The target is a putative anti-anti-sigma regulatory factor from Leptospira, possibly just one domain of it.

Target sequence: MNPKVFRLDSVDLNVRIKMVTELTTEKSYLIESNRLDLYSAQGLEEEMTKLFQKGMSVIYIDFSNVEEVSSAVLGLFLYKKVMFQKQGVRLFLINVKPQIQKILKILHLSGHLLP

Starting nanobody: QVQLVESGGGLVQPGGSLRLSCAASGFSLRFALINWVRQPPGKGLEWVSGIFVAPGFATYADSVEGRFTIIRDNDKKMVYLQMTSLKTEDTAVYYCAREKNGLFGGGKLDFLVEGQGTQVTVSS

In silico complex, binder last:
């Protein structure tokens, strides 16, 4: 099953996906930025909160564009993973570039953030 | 200005225990990653453990898993490393650190080490 892609950069009216009443148990959110720094964390947290309030069961964050990520953003994803698990929602990062995967492995985060 | 200051090192026998302290100041800790790294005699720095403060999520190097526990106290802005079952191989200068420049890129993990560290010596 191929997840639908939503962009986490604020509103992109050219890529608007209509949420129909039919059940979709897996969703994918594309990060458009190649750099997720400390200042990205607050805005990203707001977007994730808005999207996850719709009762999804699995959320994928698509890292295909991401070349650099801060510890603050990784901390945000770990925090949100805990919060969404309480709501029955699982959170994973996908399409993570090799350089970032290497850092996740060194920090022993791969089993927690990757599928 | 971010500052991390280590204390609590000492001389212990193999099998002993010791608790290191890291006082953090000068930044928001909410999503921070606070790390313990160590430098054994004549060797480079190696990562020991880290904690993401907001969720309280801690990870450990394989060499210390099950023996070391990282603990946070957000009210005091302190992070501790509780070490048990110490081995001679744990002898090192221990530093608490955060990543350099705040960003992970290029597949490398660079730590900003600002303190003088705290010496842990495990010997009989």
């Amino acid at each position: 099953m191929n997840p639908k892609v939503f962009r986490l950069d604020s509103v992109d009216l050219n890529v608007r996906i209509k949420m129909v009443t039919e059940l979709t148990t897996e969703k994918s959110y594309l990060i458009e930025s190649n750099r997720l720094d400390l200042y990205s964390a607050q805005g990203l947290e707001e977007e994730m909160t808005k999207l996850f309030q719709k009762g999804m069961s699995v959320i994928y964050i698509d890292f295909s564009n991401v070349e650099e990520v801060s510890s603050a953003v990784l901390g945000l994803f770990l925090y949100k993973k805990v919060m969404f698990q309480k709501q029955g929602v699982r959170l994973f990062l996908i399409n993570v570039k090799p350089q970032i995967q290497k850092i996740l492995k060194i920090l022993h985060l791969s089993g927690h953030l990757l599928p | 200005q971010v500052q991390l200051v280590e204390s609590g090192g000492g001389l212990v026998q193999p099998g002993g225990s010791l608790r290191l302290s890291c006082a953090a100041s000068g930044f928001s800790l909410r999503f921070a990653l606070i790390n313990w790294v160590r430098q054994p005699p004549g060797k480079g720095l190696e990562w020991v453990s880290g904690i993401f403060v907001a969720p309280g999520f801690a990870t450990y190097a394989d060499s210390v898993e099950g023996r070391f526990t990282i603990i946070r106290d957000n009210d005091k802005k302190m992070v501790y490393l509780q070490m048990t079952s110490l081995k001679t191989e744990d002898t090192a200068v221990y530093y608490c650190a955060r990543e350099k420049n705040g960003l992970f890129g290029g597949g490398k993990l660079d730590f900003l080490v600002e303190g003088q560290g705290t010496q842990v010596t495990v010997s009989s």

The site is a largely hydrophobic, helical surface formed by target Ser71 to Tyr79 and Ile103 to His112, bordered by polar residues such as Arg35, Glu45 and Glu68. Both chains are numbered sequentially, with no antibody scheme, and every change is in the binder. All structures and effects on binding described here are computed predictions, not measurements. Each mutant is compared with the baseline, the best design so far.

Q: What does F57Y do to the starting design?

A: It brings a predicted gain and becomes the baseline. Binder Tyr57 keeps the ring's packing against target Leu78, Leu109 and His112, while adding hydrogen bonds to His112 and the His108 backbone. The hydroxyl probably helps by reaching polar partners beside a hydrophobic patch.

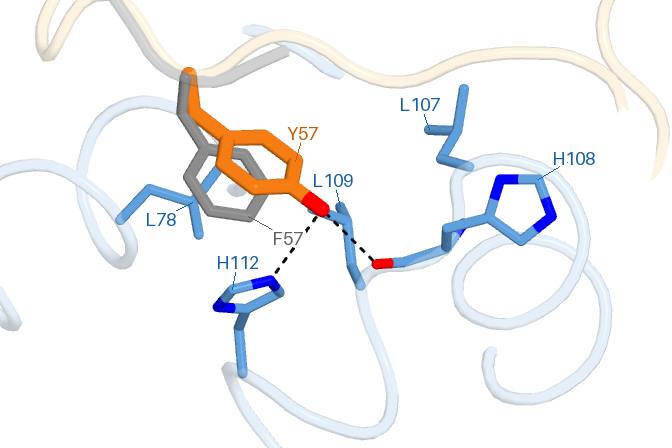
F57Y is shown with the old side chain in gray, the new in orange, and target residues including Leu78, His108 and His112 in blue. The close-ups each come from a single predicted structure, whose polar contacts are dashed; only those that persist from model to model count as bonds in the text.

Q: How does T59Y+N101V fare?

A: Predicted binding is far weaker. Binder Thr59 hydrogen-bonds to target His108 and the Leu107 backbone, whereas binder Asn101 has no consistent partner. Tyrosine may be too bulky here, but the mutant cannot be placed reliably, so the cause stays uncertain.

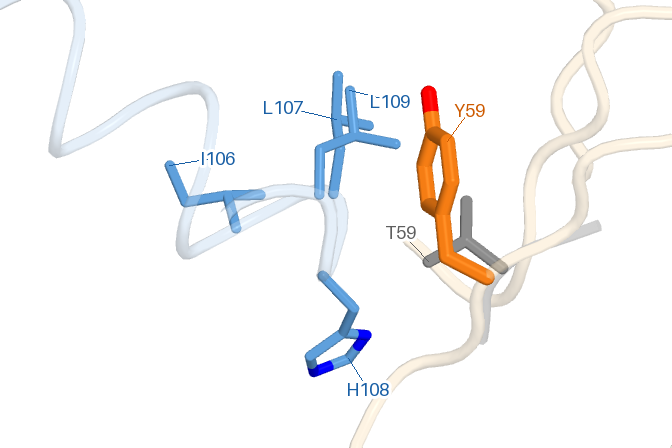
T59Y is overlaid on the earlier pose, near target Leu107 and His108.

Q: What follows from A54F+F104P?

A: A large predicted loss. Binder Phe54 rests against target Tyr79, which alanine only grazes, and binder position 104 makes little contact before or after. Binder Thr59 and Asp62 lose their hydrogen bonds to target His108. Proline might distort its loop, though neither change is isolated.

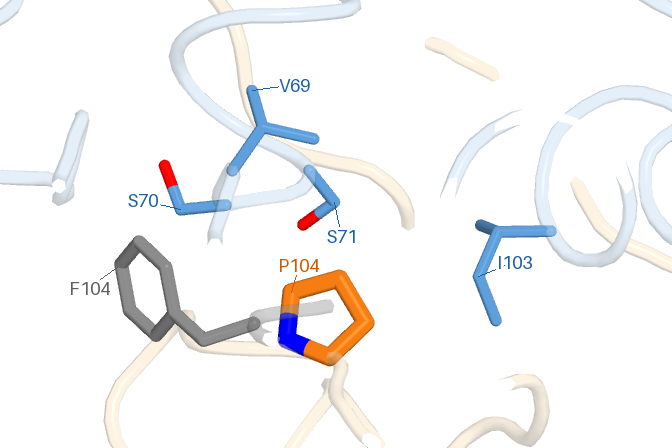
F104P appears near target Val69 and Ile103, with the old binder fitted to the new pose.

Q: And A54V+F104L, at the same positions?

A: Predicted binding is again much weaker. Binder Val54 meets target Tyr79, and binder Leu104 engages target Val69, Ser71 and Ile103. Meanwhile, binder Trp47 and Asp62 lose target Leu107 and His108, respectively. These mixed contacts do not explain so large a drop.

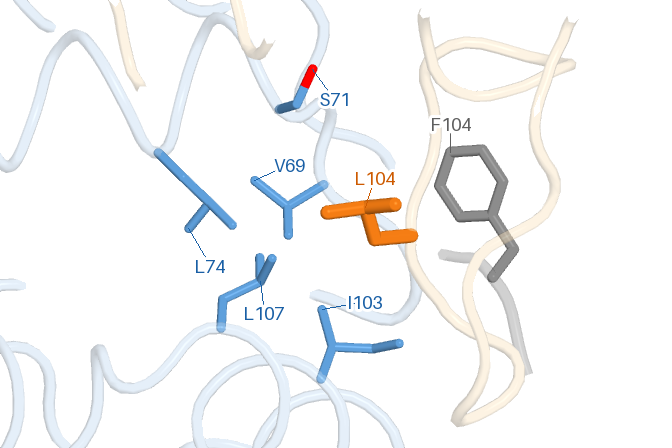
F104L appears near target Val69, Ser71 and Ile103, with the old binder fitted to the new pose.

Q: What happens with P55V?

A: Predicted binding is about the same, and the baseline stays. Like proline, binder Val55 lies against target Leu78 and Tyr79, though it misses Val82. A compact hydrophobic residue seems sufficient, even with some hydrogen bonds to target His108 and His112 gone.

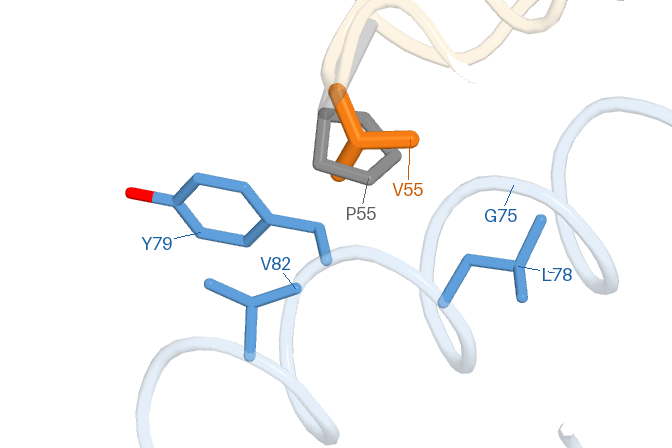
P55V is shown beside target Leu78, Tyr79 and Val82.

Q: How does E99S+K108M compare?

A: It gives a large predicted loss. Binder Glu99 hydrogen-bonds to target Ser71, which the shorter serine scarcely reaches. Binder position 108 only brushes target Ile103 either way, making the lost reach a plausible, unproven cause.

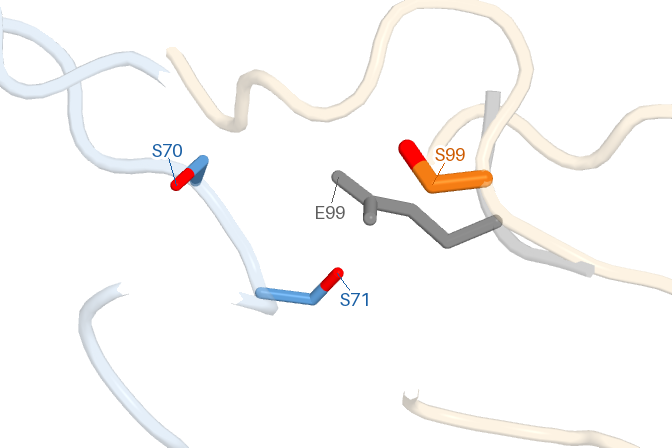
E99S is shown with target Ser70 and Ser71.

Q: What comes of F31Q+P55F?

A: Predicted binding is far weaker. Binder Phe31 nestles among target Glu45, Ala72, Gly75, Leu76 and Tyr79, a patch that polar glutamine largely abandons. Binder Phe55 retains only target Tyr79, and binder Arg30 loses its salt bridge to target Glu45. Poorer hydrophobic coverage at either position could contribute.

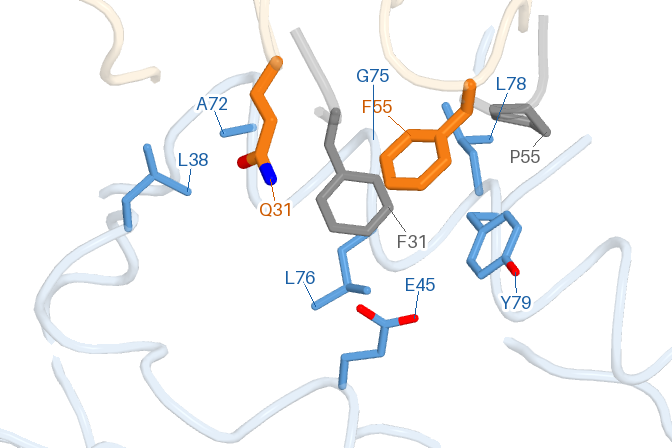
F31Q+P55F is shown with target Glu45, Ala72, Leu76, Leu78 and Tyr79.

Q: What is the effect of G107H?

A: A large predicted loss. Binder Gly107 skims the target helix from Gln99 to Ile106, while histidine finds no lasting contact. The loop may need glycine's small size or backbone freedom.

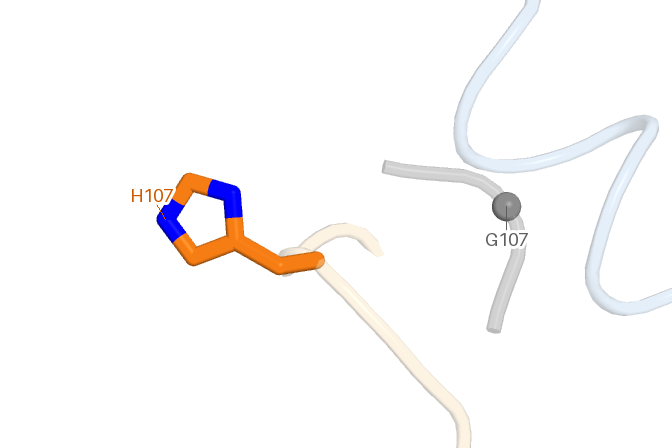
G107H is shown with the old binder fitted to the new pose and no target residue near enough to draw.

Q: What about P55M+G107Q?

A: Predicted binding is weaker. Binder Met55 keeps target Leu78 and Tyr79 but loses Val82, as the neutral valine does. Binder Gln107, like histidine, has no stable partner, so suspicion falls on removing the glycine.

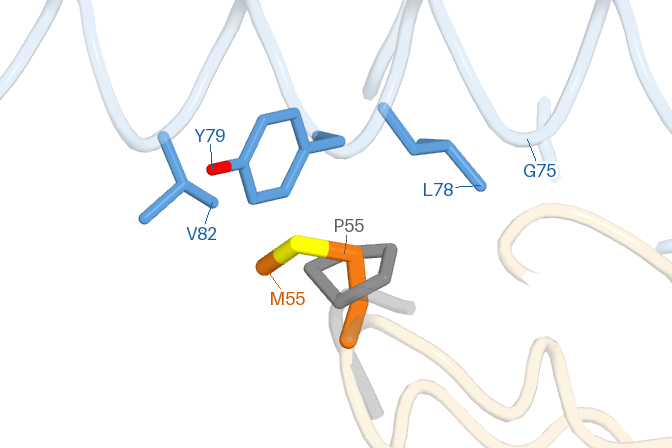
P55M is shown beside target Leu78, Tyr79 and Val82.

Q: Where does T59S+L103I lead?

A: To a predicted loss. Binder Ser59 keeps the hydrogen bond to the target Leu107 backbone but drops the one to His108. Binder position 103 shifts from target Val69 and Ser70 to Asp37 and Glu68, perhaps poorer company for a hydrocarbon. Either change could be responsible.

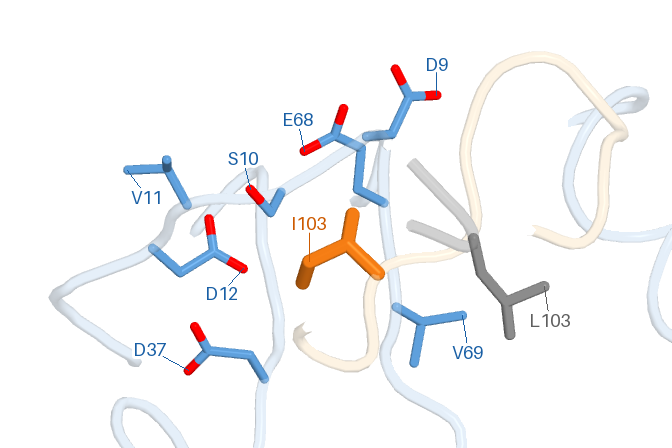
L103I appears near target Asp37, Glu68 and Val69, with the old binder fitted to the new pose.

Q: How does L33M+A54I fare?

A: Predicted binding is stronger, and both changes join F57Y in the baseline. Binder Met33 preserves leucine's contact with target Leu107 and adds a hydrogen bond from its own backbone to target Ser71. Binder Ile54 reaches target Tyr79 better than alanine. So do phenylalanine and valine in losing mutants, so that contact cannot claim the credit.

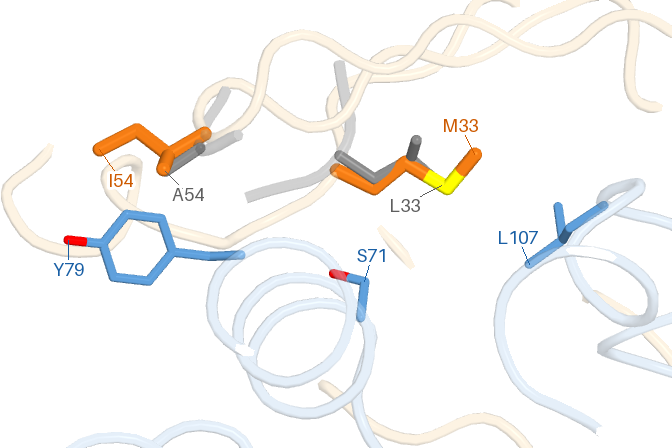
L33M+A54I is shown with target Ser71, Tyr79 and Leu107.

Q: What does P55V+L103V do?

A: It yields a predicted gain, and both changes carry forward. Binder Val55 still covers target Leu78 and Tyr79, and binder Val103 retains target Arg35, Asp37 and Glu68 to Ser70. The backbone of binder Asn101 gains a hydrogen bond to target Arg35. The smaller Val103 may let its loop settle, since P55V alone is neutral, albeit on an earlier baseline.

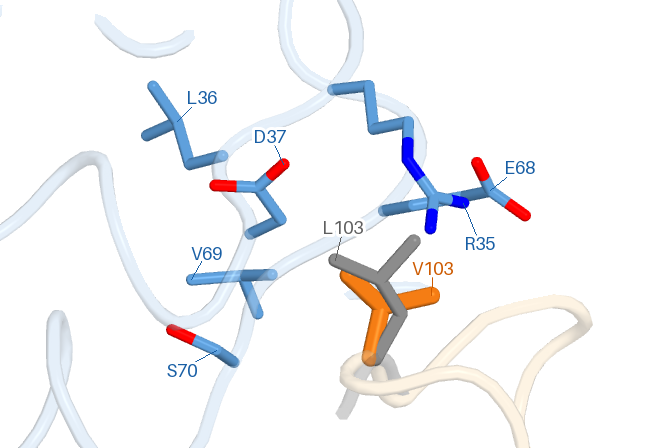
L103V is shown among target Arg35, Asp37, Glu68, Val69 and Ser70.

Q: What follows from F104K+G105M?

A: Predicted binding is weaker. In this baseline, binder Phe104 makes a backbone hydrogen bond with target Val69 and leans on Ser71 and Ile103. Lysine gives up nearly all of this, and binder Met105 loses glycine's faint contacts. Added charge or bulk may unseat the loop.

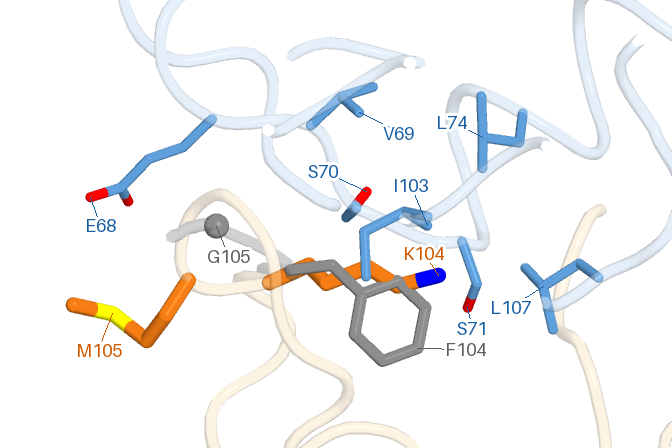
F104K+G105M is shown near target Glu68, Val69, Ser71 and Ile103.

Q: How does R98V compare?

A: The prediction hardly moves, so the baseline stands. Binder Arg98 only grazes target Leu38 and Ser71, and valine makes no regular contact, suggesting that this side chain contributes little to the interface.

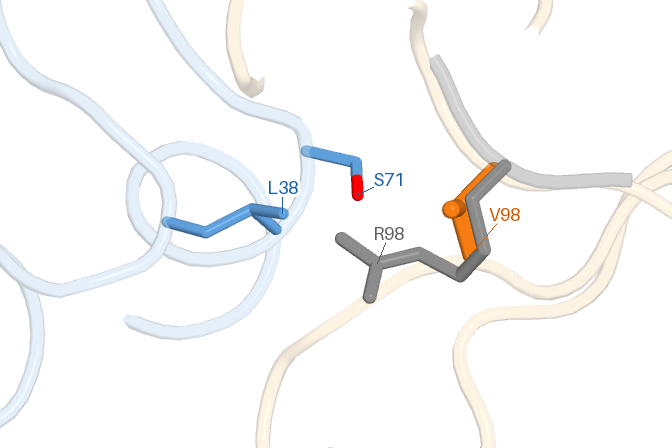
R98V is shown with target Leu38 and Ser71.

Q: What comes of I54P+E99R?

A: A large predicted loss, with no dependable model of the complex. In the baseline, binder Ile54 contacts target Tyr79, and binder Glu99 hydrogen-bonds to the backbone and side chain of target Ser71. Arginine cannot replace glutamate as an acceptor, and proline restricts the backbone; either might be the cause.

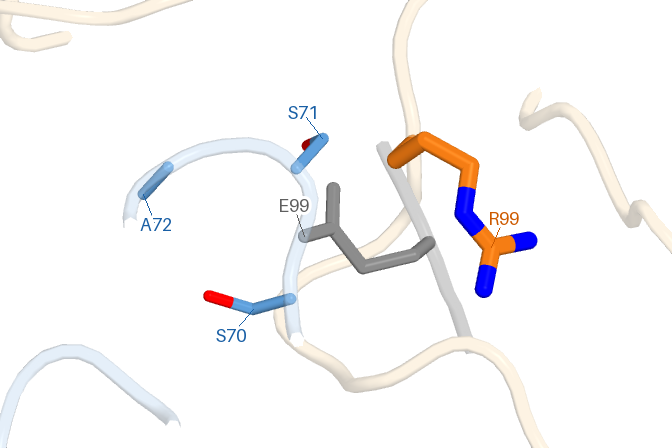
E99R is shown with target Ser70, Ser71 and Ala72.

Q: What is the effect of F31Y?

A: Predicted binding is essentially unchanged, and the change is not kept. Binder Tyr31 preserves the ring's packing and adds a hydrogen bond to target Glu45. That bond may merely repay the cost of taking polar groups out of water.

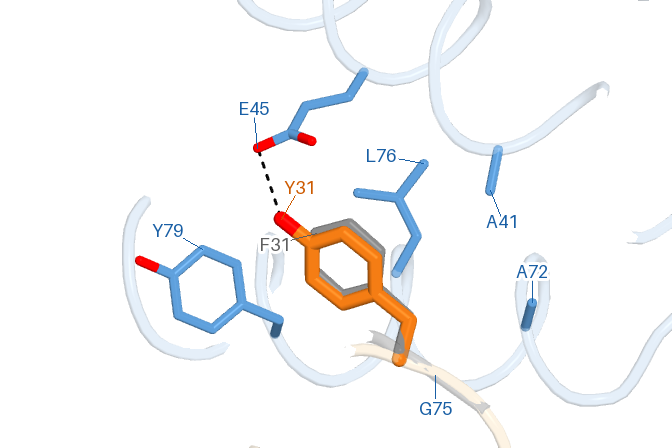
F31Y is shown among target Glu45, Ala72, Leu76 and Tyr79.

Q: What happens with F52L+G105M?

A: Predicted binding is much weaker. Binder Leu52 keeps target Ser71, Gly75 and Leu109 but misses Leu74 and Leu78, and binder Phe31 slips off target Glu45, Gly75 and Tyr79. Leucine probably underfills the ring's space. However, binder Met105, which hardly meets the target, also occurs in another losing mutant and may share the blame.

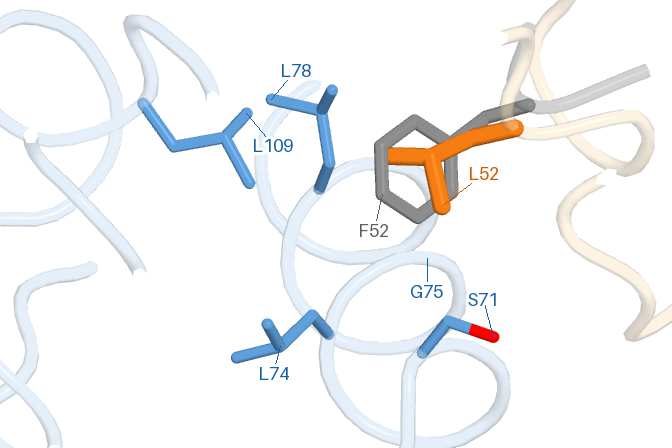
F52L is shown with target Ser71, Leu74, Gly75, Leu78 and Leu109.

The best design overall is L33M+A54I+P55V+F57Y+L103V. Its interface is confidently modelled, and its predicted binding is far stronger than the starting nanobody's.

Final sequence: QVQLVESGGGLVQPGGSLRLSCAASGFSLRFAMINWVRQPPGKGLEWVSGIFVIVGYATYADSVEGRFTIIRDNDKKMVYLQMTSLKTEDTAVYYCAREKNGVFGGGKLDFLVEGQGTQVTVSS

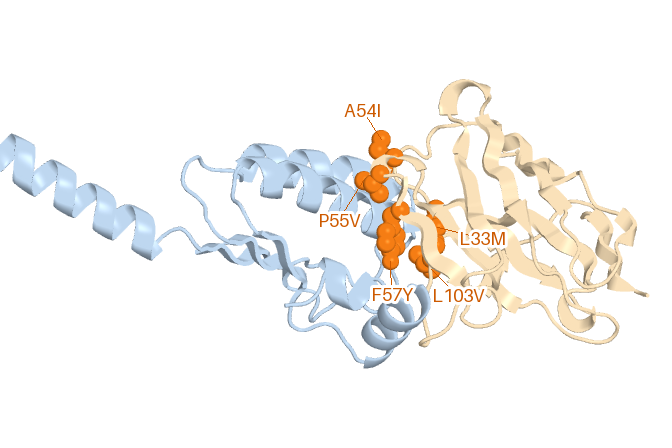
The final complex shows the target in pale blue and the binder in pale orange, with changed side chains as orange spheres.

Against this target, the predictions favor hydrophobic coverage secured by well-placed hydrogen bonds. Aromatic rings at binder positions 31 and 52 cover the helix around target Gly75, supported by binder Met33, Ile54 and a compact residue at 55. Binder Tyr57 and Thr59 supply hydroxyls near target His108, binder Glu99 bonds to target Ser71, and binder Arg30 pairs with target Glu45. Beside target Val69, the preferred binder loop carries Val103 and Phe104.

The predictions argue against replacing binder Gly107. More tentatively, because these changes come in pairs, they also disfavor removing the rings at binder 31, 52 or 104, replacing Thr59 or Glu99, and adding bulk at 55 or 105.